The target is the bacillithiol system redox-active protein YtxJ from Membranihabitans.

Target sequence: MKNIKELQSTEDLDLLIERSKEKPQIIFKHSTSCSISAFVKNRVYKQLKSDSQDLDFNYLDLIQYRNISNLIADRFQVIHESPQIIVVSKGQSIYNASHLDISMDALPVVLEKIS

Starting nanobody, numbered sequentially along the chain: QVQLQESGGGLVQAGGSLKLSCTASGLTISAVSMGWFRQIARKKREFVASISSSTGSTNYLDSVKGRFIISRDDAKNTLYLQMNSLKPEDTAVYYCAAMGPSTDSDEEGFVLYWGQGTQVTVSS

Folding the sequences together gives this model.
């Protein structure tokens, strides 16, 4: 299983942005009160467990840390959705997907394009 | 007025099958993503299955995958859930749902319309 970082402060987001300068950073925003978000989270985590790719995956509990969720939407100019996945490279969002459109199967194509 | 009407629920023995139907009026089901949710007594509603309007792709809760099949008949404007190998744990009220874009983070996610629900009871 790959290490999953949790975003719990604005400093965590600042570090993510710095890491994105060297390697794409994946943000997964989860609502703990939404059954579709729970379904999507379970599917994503199973795909991470079975996938041999080395991905930098960052989890946000958007209910507990709304200030960080709002900052992500403003910083990366992505309209907030729940659940939502965002790929950040060099401080910019290069991909997002929401709700049932979220799939880790789409990420290899996205990551291949930004070499 | 959009209306989603479920039917096909009932009492069935474990290992049996049921097919749920959801007929829509005021809404073309091929134009939106459709899904089934269920609510076990005194618990939060949970996602069961969906079919995407844009790709036709399906999603299933892990505990029902391989046993339940979501489908639709666009000519009848009807969504289906074929439920096979039923278990007592599948006992719930089943809801048809029409889904769309939403920033709402509540427990229903981005559901635009809910059906009235149909009871499925699986006896041991």
């Amino acid at each position: 299983m790959k290490n999953i970082k949790e975003l719990q402060s604005t400093e965590d987001l600042d570090l993510l942005i710095e890491r994105s300068k060297e390697k794409p950073q994946i943000i997964f925003k989860h609502s703990t009160s939404c059954s579709i978000s729970a379904f999507v989270k379970n599917r994503v985590y199973k795909q991470l467990k079975s996938d041999s790719q080395d991905l930098d995956f960052n989890y946000l509990d958007l209910i507990q840390y709304r200030n960080i969720s709002n900052l992500i939407a403003d910083r990366f100019q992505v309209i907030h959705e729940s659940p939502q996945i965002i790929v950040v490279s060099k401080g910019q969002s290069i991909y997002n997907a929401s709700h049932l459109d979220i799939s880790m199967d789409a990420l290899p194509v996205v990551l291949e394009k930004i070499s | 007025q959009v209306q989603l009407q479920e039917s096909g629920g009932g009492l069935v023995q474990a290992g049996g099958s049921l097919k749920l139907s959801c007929t829509a009026s005021g809404l073309t089901i091929s134009a939106v993503s459709m899904g089934w949710f269920r609510q076990i007594a005194r618990k939060k509603r949970e996602f069961v299955a969906s079919i995407s309007s844009s790709t036709g792709s399906t999603n299933y809760l892990d505990s029902v995958k391989g046993r339940f099949i979501i489908s639709r008949d666009d000519a009848k404007n009807t969504l289906y859930l074929q439920m096979n190998s039923l278990k007592p744990e599948d006992t719930a009220v089943y809801y048809c749902a029409a889904m769309g874009p939403s920033t709402d983070s509540d427990e229903e996610g981005f559901v635009l319309y809910w059906g009235q629900g149909t009871q499925v009871t699986v006896s041991s």

All structures and binding effects described here are computed, not measured.

The first candidate mutates the binder's asparagine 59 to glycine in CDR2. The starting design, the running best at the outset, has no reliable pose, so Asn59 has no assignable contacts. The candidate is predicted to bind worse. It also lacks a dependable pose, leaving the cause unclear.

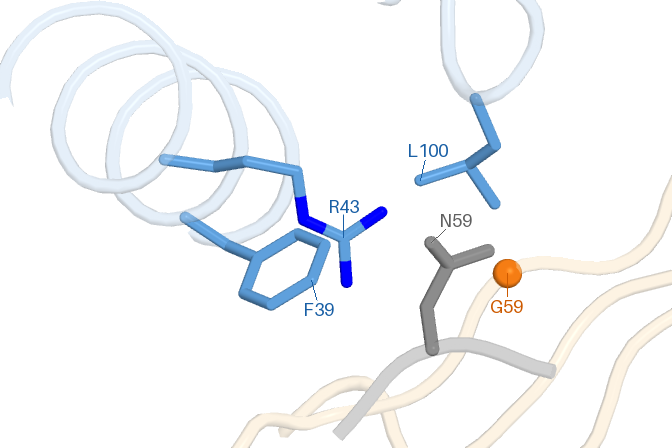
Asparagine 59 (gray) to glycine (orange), with target Phe39, Arg43 and Leu100 in blue. Only one of the repeated predictions is pictured each time, with dashes for its possible hydrogen bonds; the description keeps to bonds found in a majority of the models.

In CDR3, aspartate 106, whose partners are likewise unknown, is mutated to proline. This gives a poorer predicted binder. Proline removes a charge and restricts the backbone, but without a settled pose neither effect can be blamed.

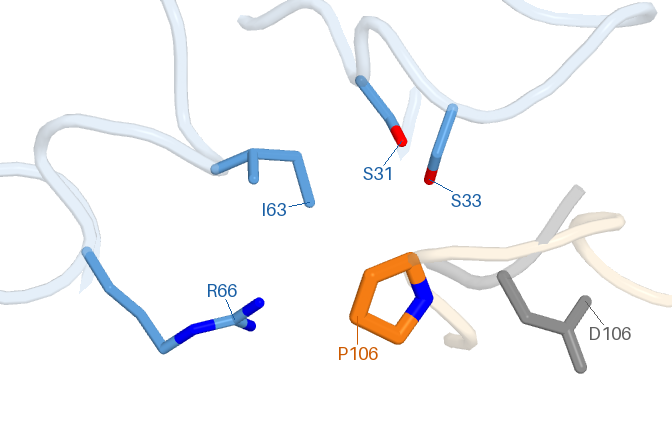
Aspartate 106 to proline, with target Ser31, Ser33, Ile63 and Arg66.

The next candidate mutates the same unplaced aspartate 106 to histidine. It is predicted to bind worse. Its placement remains uncertain, although both replacements share the loss of a negative charge.

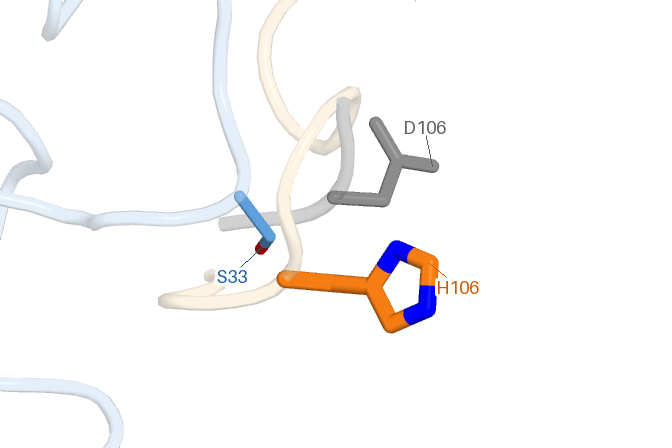
Aspartate 106 to histidine, with target Ser33.

One position along the binder, glutamate 107, also without defined contacts, is mutated to aspartate. The result is a poorer predicted binder. The charge is kept on a shorter side chain, but no reliable pose emerges to explain the decline.

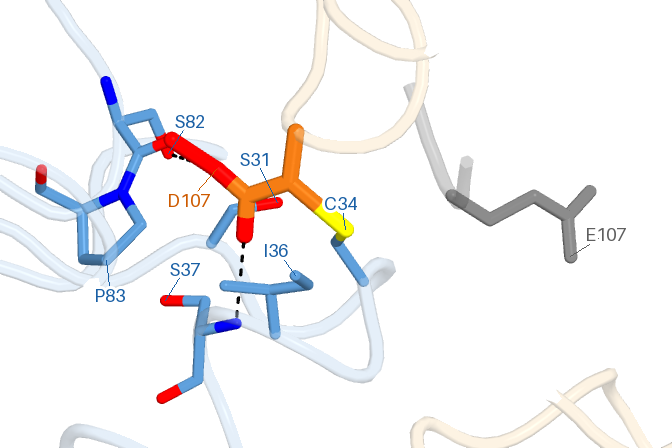
Glutamate 107 to aspartate, with the old binder laid onto the new pose near target Ser31, Cys34, Ile36 and Ser82.

Another CDR3 candidate mutates serine 105, which has no assignable partner, to aspartate. It is predicted to bind better and becomes the running best. The binder now adopts a defined pose. Asp105 forms a salt bridge with target Arg66, hydrogen-bonds to His80 and rests against Leu62 and His80, while its backbone hydrogen-bonds to target Ser31 and Ser33. Pairing the new carboxylate with the arginine plausibly anchors the loop.

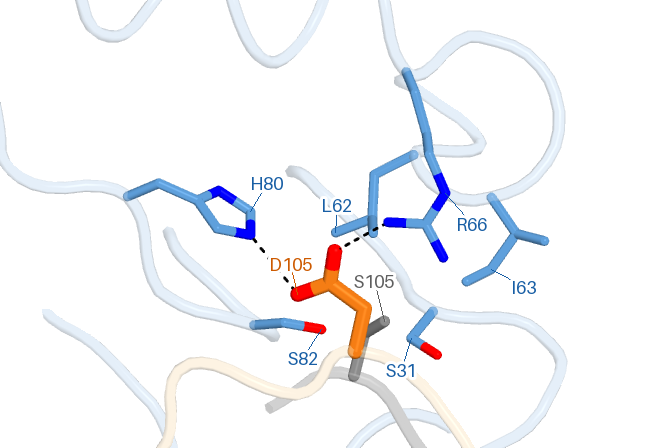
Serine 105 to aspartate, with target Ser31, Leu62, Arg66 and His80.

With Asp105 retained, binder aspartate 106 is mutated to isoleucine. Asp106 hydrogen-bonds to target Ser33 and forms its own salt bridge with Arg66. The candidate is a poorer predicted binder. The pose becomes uncertain, probably because a hydrocarbon side chain can supply neither polar interaction.

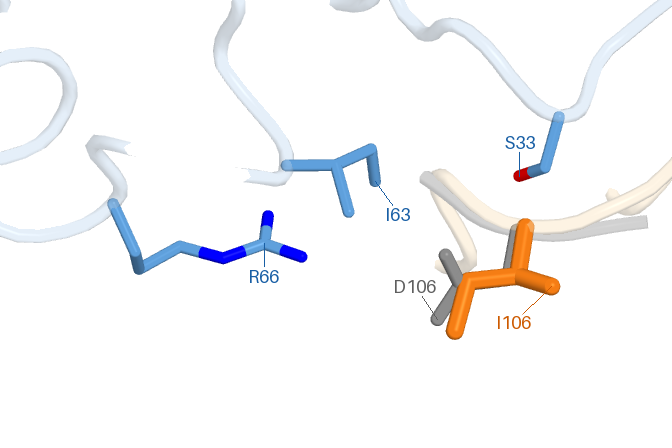
Aspartate 106 to isoleucine, with target Ser33, Ile63 and Arg66.

Glycine 109, a CDR3 residue with no persistent target contact, is mutated to aspartate. This candidate is predicted to bind worse. It cannot be placed reliably, so contacts offer no explanation; the loop in this design may depend on glycine's flexibility.

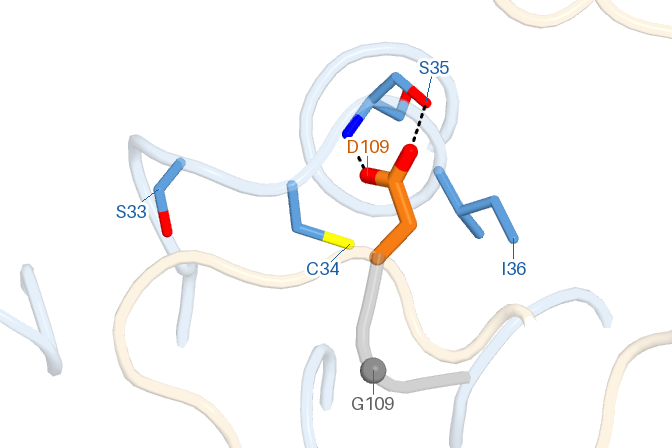
Glycine 109 to aspartate, with target Ser33, Cys34, Ser35 and Ile36.

Back in CDR2, asparagine 59 is mutated to proline. In the running best, Asn59 lies against target Phe39 and hydrogen-bonds to Arg43. A far poorer predicted binder results, with no dependable pose. Proline, like glycine earlier, lacks the side-chain amide for that bond, and it may also distort the backbone.

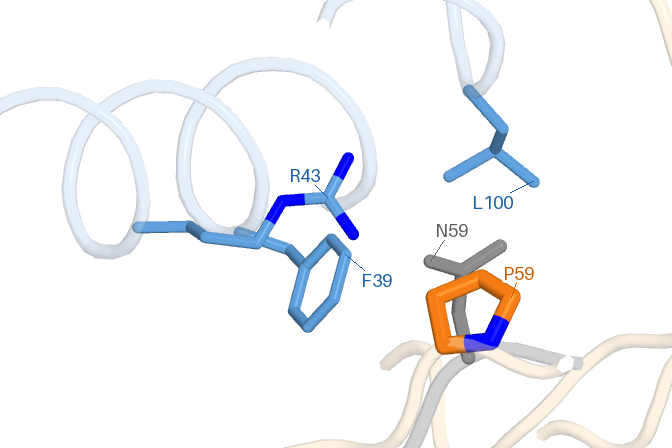
Asparagine 59 to proline, with target Phe39, Arg43 and Leu100.

The next mutation is methionine 99 to tyrosine in CDR3, where Met99 leans on target Leu100. The candidate is predicted to bind far worse. The defined pose is lost, suggesting that a rigid, bulky ring fits badly where flexible methionine can adapt to the leucine.

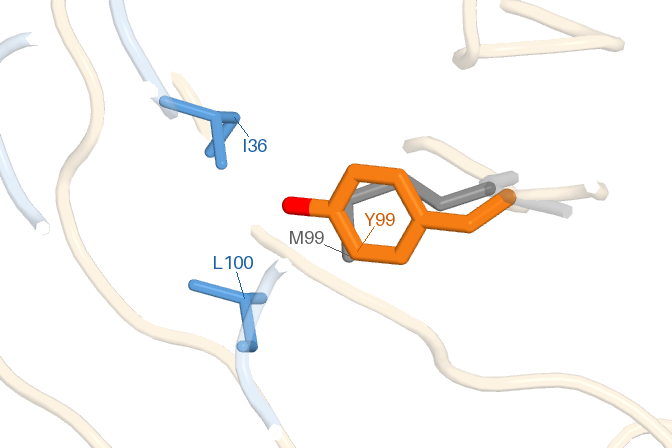
Methionine 99 to tyrosine, with target Ile36 and Leu100.

Glutamate 108 in CDR3 is mutated to arginine. Glu108 sits against target Cys34 and Ser35, hydrogen-bonding to Ser35 and to the backbone of Ser35 and Ile36. The mutant is a poorer predicted binder. Its placement is unresolved, perhaps because arginine cannot replace a carboxylate as an acceptor for backbone NH groups.

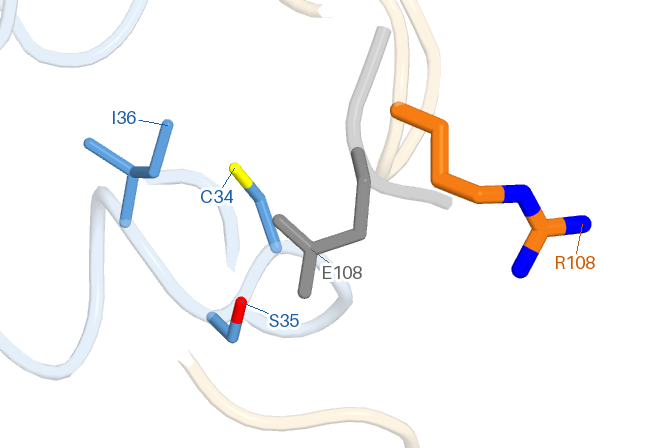
Glutamate 108 to arginine, with target Cys34, Ser35 and Ile36.

Farther along CDR3, leucine 112, which makes no steady contact with the target, is mutated to serine. This is a better predicted binder, and Ser112 joins Asp105 in the running best. Ser112 has no steady partner either. Binder Asp105 stops packing against target His80, binder Glu107 loses a backbone bond to target Ser33, and binder Glu108 loses its bond to target Ile36. The contacts do not explain the gain, which may reflect an altered loop shape.

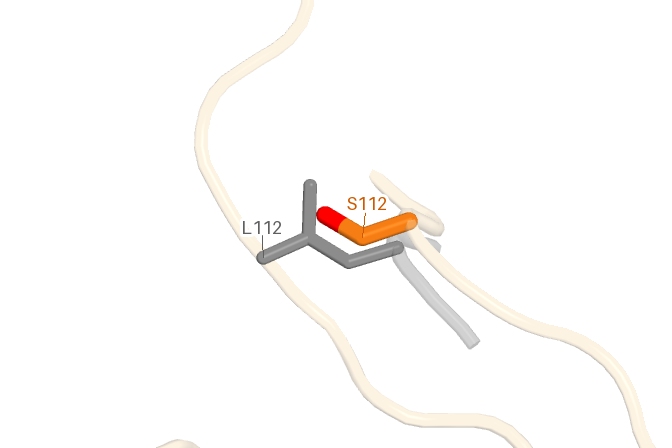
Leucine 112 to serine, with no target residue near enough to draw.

Phenylalanine 110, whose ring in CDR3 rests on target His99, is mutated to valine. The candidate is predicted to bind worse. Val110 nevertheless touches target Ile36 and His99, and binder Met99, Asp105 and Glu108 pick up contacts with target Leu100, His80 and Ile36, respectively. A flat aromatic face may suit the histidine better than a small branched group.

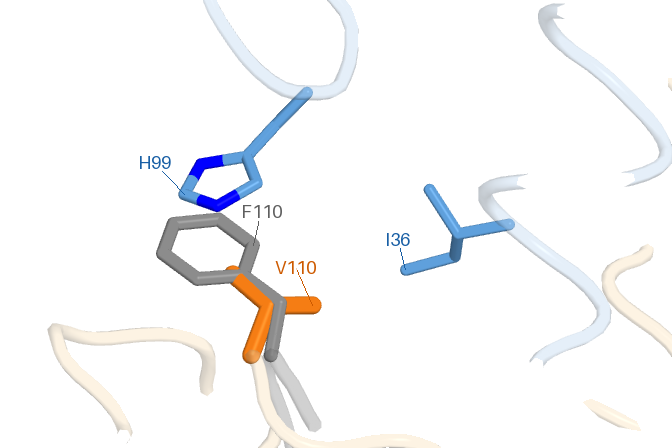
Phenylalanine 110 to valine, with target Ile36 and His99.

Binder glutamate 108, now hydrogen-bonded to the side chain and backbone of target Ser35, is mutated to tryptophan. This yields a far poorer predicted binder. No reliable pose remains; the large indole probably forfeits those bonds and crowds the site.

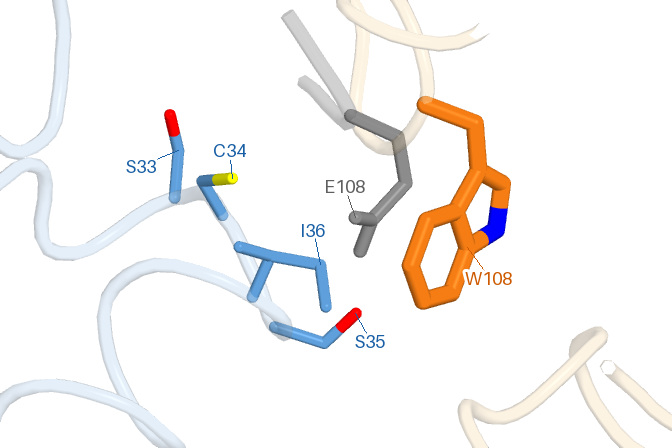
Glutamate 108 to tryptophan, with target Ser33, Cys34, Ser35 and Ile36.

In CDR2, serine 50, which only grazes target Leu100, is mutated to glycine. The mutant is predicted to bind worse. Gly50 still brushes Leu100, binder Phe47 gains contact with target Ile36, and binder Ser52 and Ser54 hydrogen-bond to target Asp101. These additions do not account for the decline, though greater backbone flexibility might.

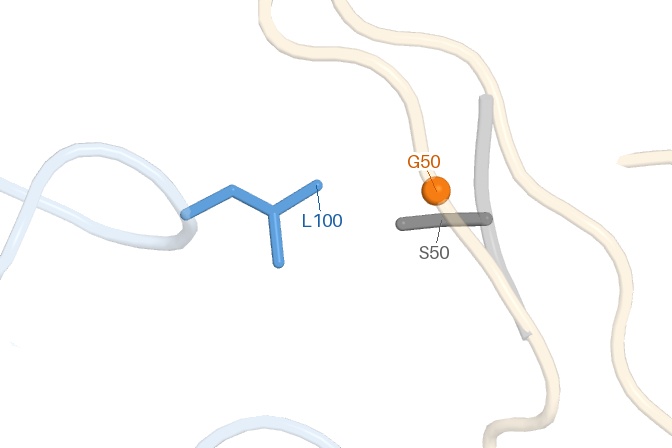
Serine 50 to glycine, with target Leu100.

Another candidate mutates binder phenylalanine 110 to tyrosine, adding a hydroxyl to the ring that meets target His99. It is predicted to bind about as well, and the running best keeps Phe110. Tyr110 touches target Ile36 and His99, and binder Glu108 regains its bond to the Ile36 backbone. Set beside valine, this suggests that the aromatic ring is what matters.

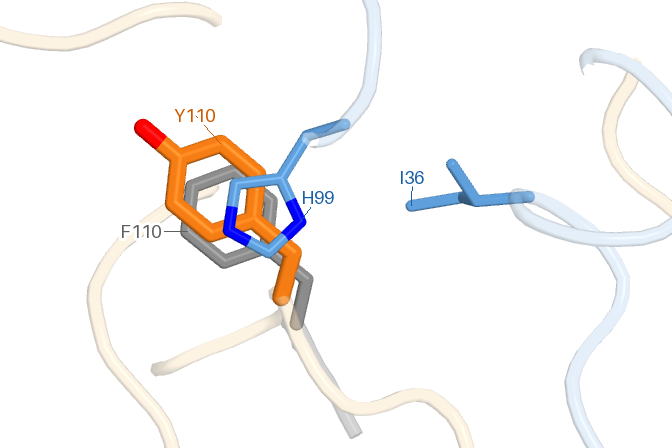
Phenylalanine 110 to tyrosine, with target Ile36 and His99.

Mutating binder glutamate 108 to aspartate shortens the side chain that hydrogen-bonds to target Ser35. The result is a poorer predicted binder. Yet Asp108 keeps those bonds, lies against Ser35 and bonds to the target Ile36 backbone, while binder Met99 gains contact with target Leu100. The contacts give no clear cause; the shorter reach may strain the loop.

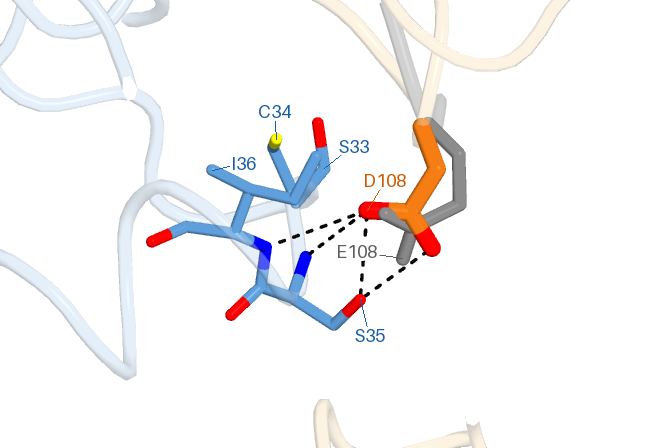
Glutamate 108 to aspartate, with target Ser33, Cys34, Ser35 and Ile36.

The same glutamate 108, partner of target Ser35, is next mutated to threonine. This candidate is predicted to bind worse. Thr108 holds no lasting target contact, probably because it is short and lacks the carboxylate.

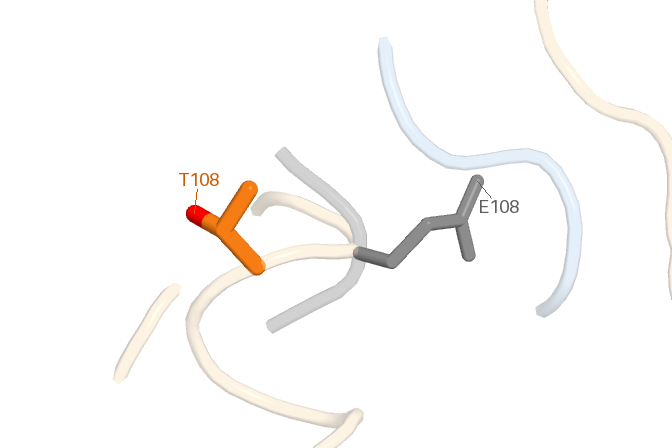
Glutamate 108 to threonine, with the old binder laid onto the new pose and no target residue near enough to draw.

Glycine 109 to aspartate is tried again, now in a binder carrying Ser112, where Gly109 lightly brushes target Cys34. The candidate is predicted to bind better and becomes the running best. Asp109 nestles against target Cys34, Ser35 and Ile36, hydrogen-bonding to Ser35 and to the backbone of Ser35 and Ile36. Binder Asp106 gains a backbone bond to target Ser31, packing against Leu62 and a hydrogen bond to His80. Asp109 appears to assume the earlier role of binder Glu108. Only Ser112 distinguishes this candidate from the previous Asp109 mutant, so it may let the loop shift into this arrangement.

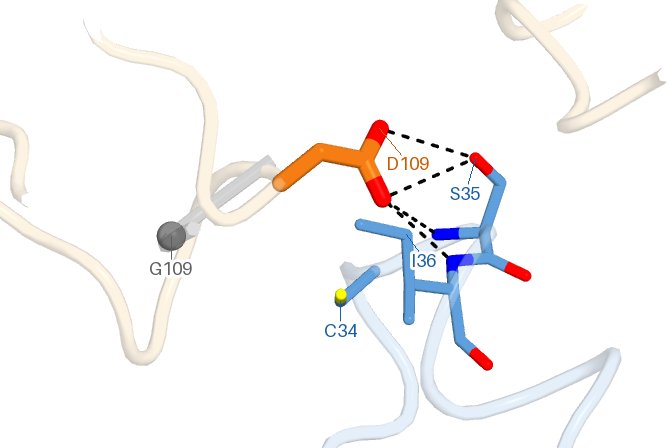
Glycine 109 to aspartate, with target Cys34, Ser35 and Ile36.

The best design overall combines serine 105 to aspartate, leucine 112 to serine and glycine 109 to aspartate. It is predicted to bind far better than the start, with moderate confidence in the modelled interface.

Final sequence: QVQLQESGGGLVQAGGSLKLSCTASGLTISAVSMGWFRQIARKKREFVASISSSTGSTNYLDSVKGRFIISRDDAKNTLYLQMNSLKPEDTAVYYCAAMGPSTDDDEEDFVSYWGQGTQVTVSS

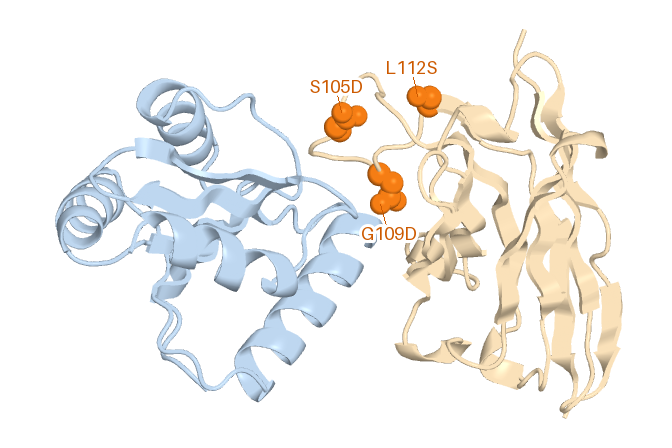
The final complex, with the target pale blue, the binder pale orange and the side chains that differ from the start as orange spheres.

Against this target, the predictions favor an acidic CDR3 that serves two polar sites. Binder Asp106 and Glu107 form salt bridges with target Arg66, while binder Asp109 accepts hydrogen bonds from target Ser35 and Ile36, a benefit seen only alongside binder Ser112. Asp105 and Glu108 are also favored where tested, although neither is among the binder's main final contacts.

Nonpolar binder side chains cover the neighboring surface: framework Phe37 on target Ile36, framework Phe47 on Ser35, Ile36, Phe39 and Leu100, flexible Met99 on Ile36 and Leu100, and an aromatic ring at position 110 on His99. Binder Asn59 adds an amide for target Arg43 and lies against Phe39, and framework Asp62 pairs with target Asn42 and Lys46.

The predictions disfavor removing the acid at binder position 106 or 108, shortening Glu107 or Glu108, and placing glycine at 50 or 59 or valine at 110. The largest predicted losses come from proline at 59 and bulky rings at 99 or 108. Extra contacts alone do not ensure a better predicted binder, and a mutation rejected in one loop context can be favored in another.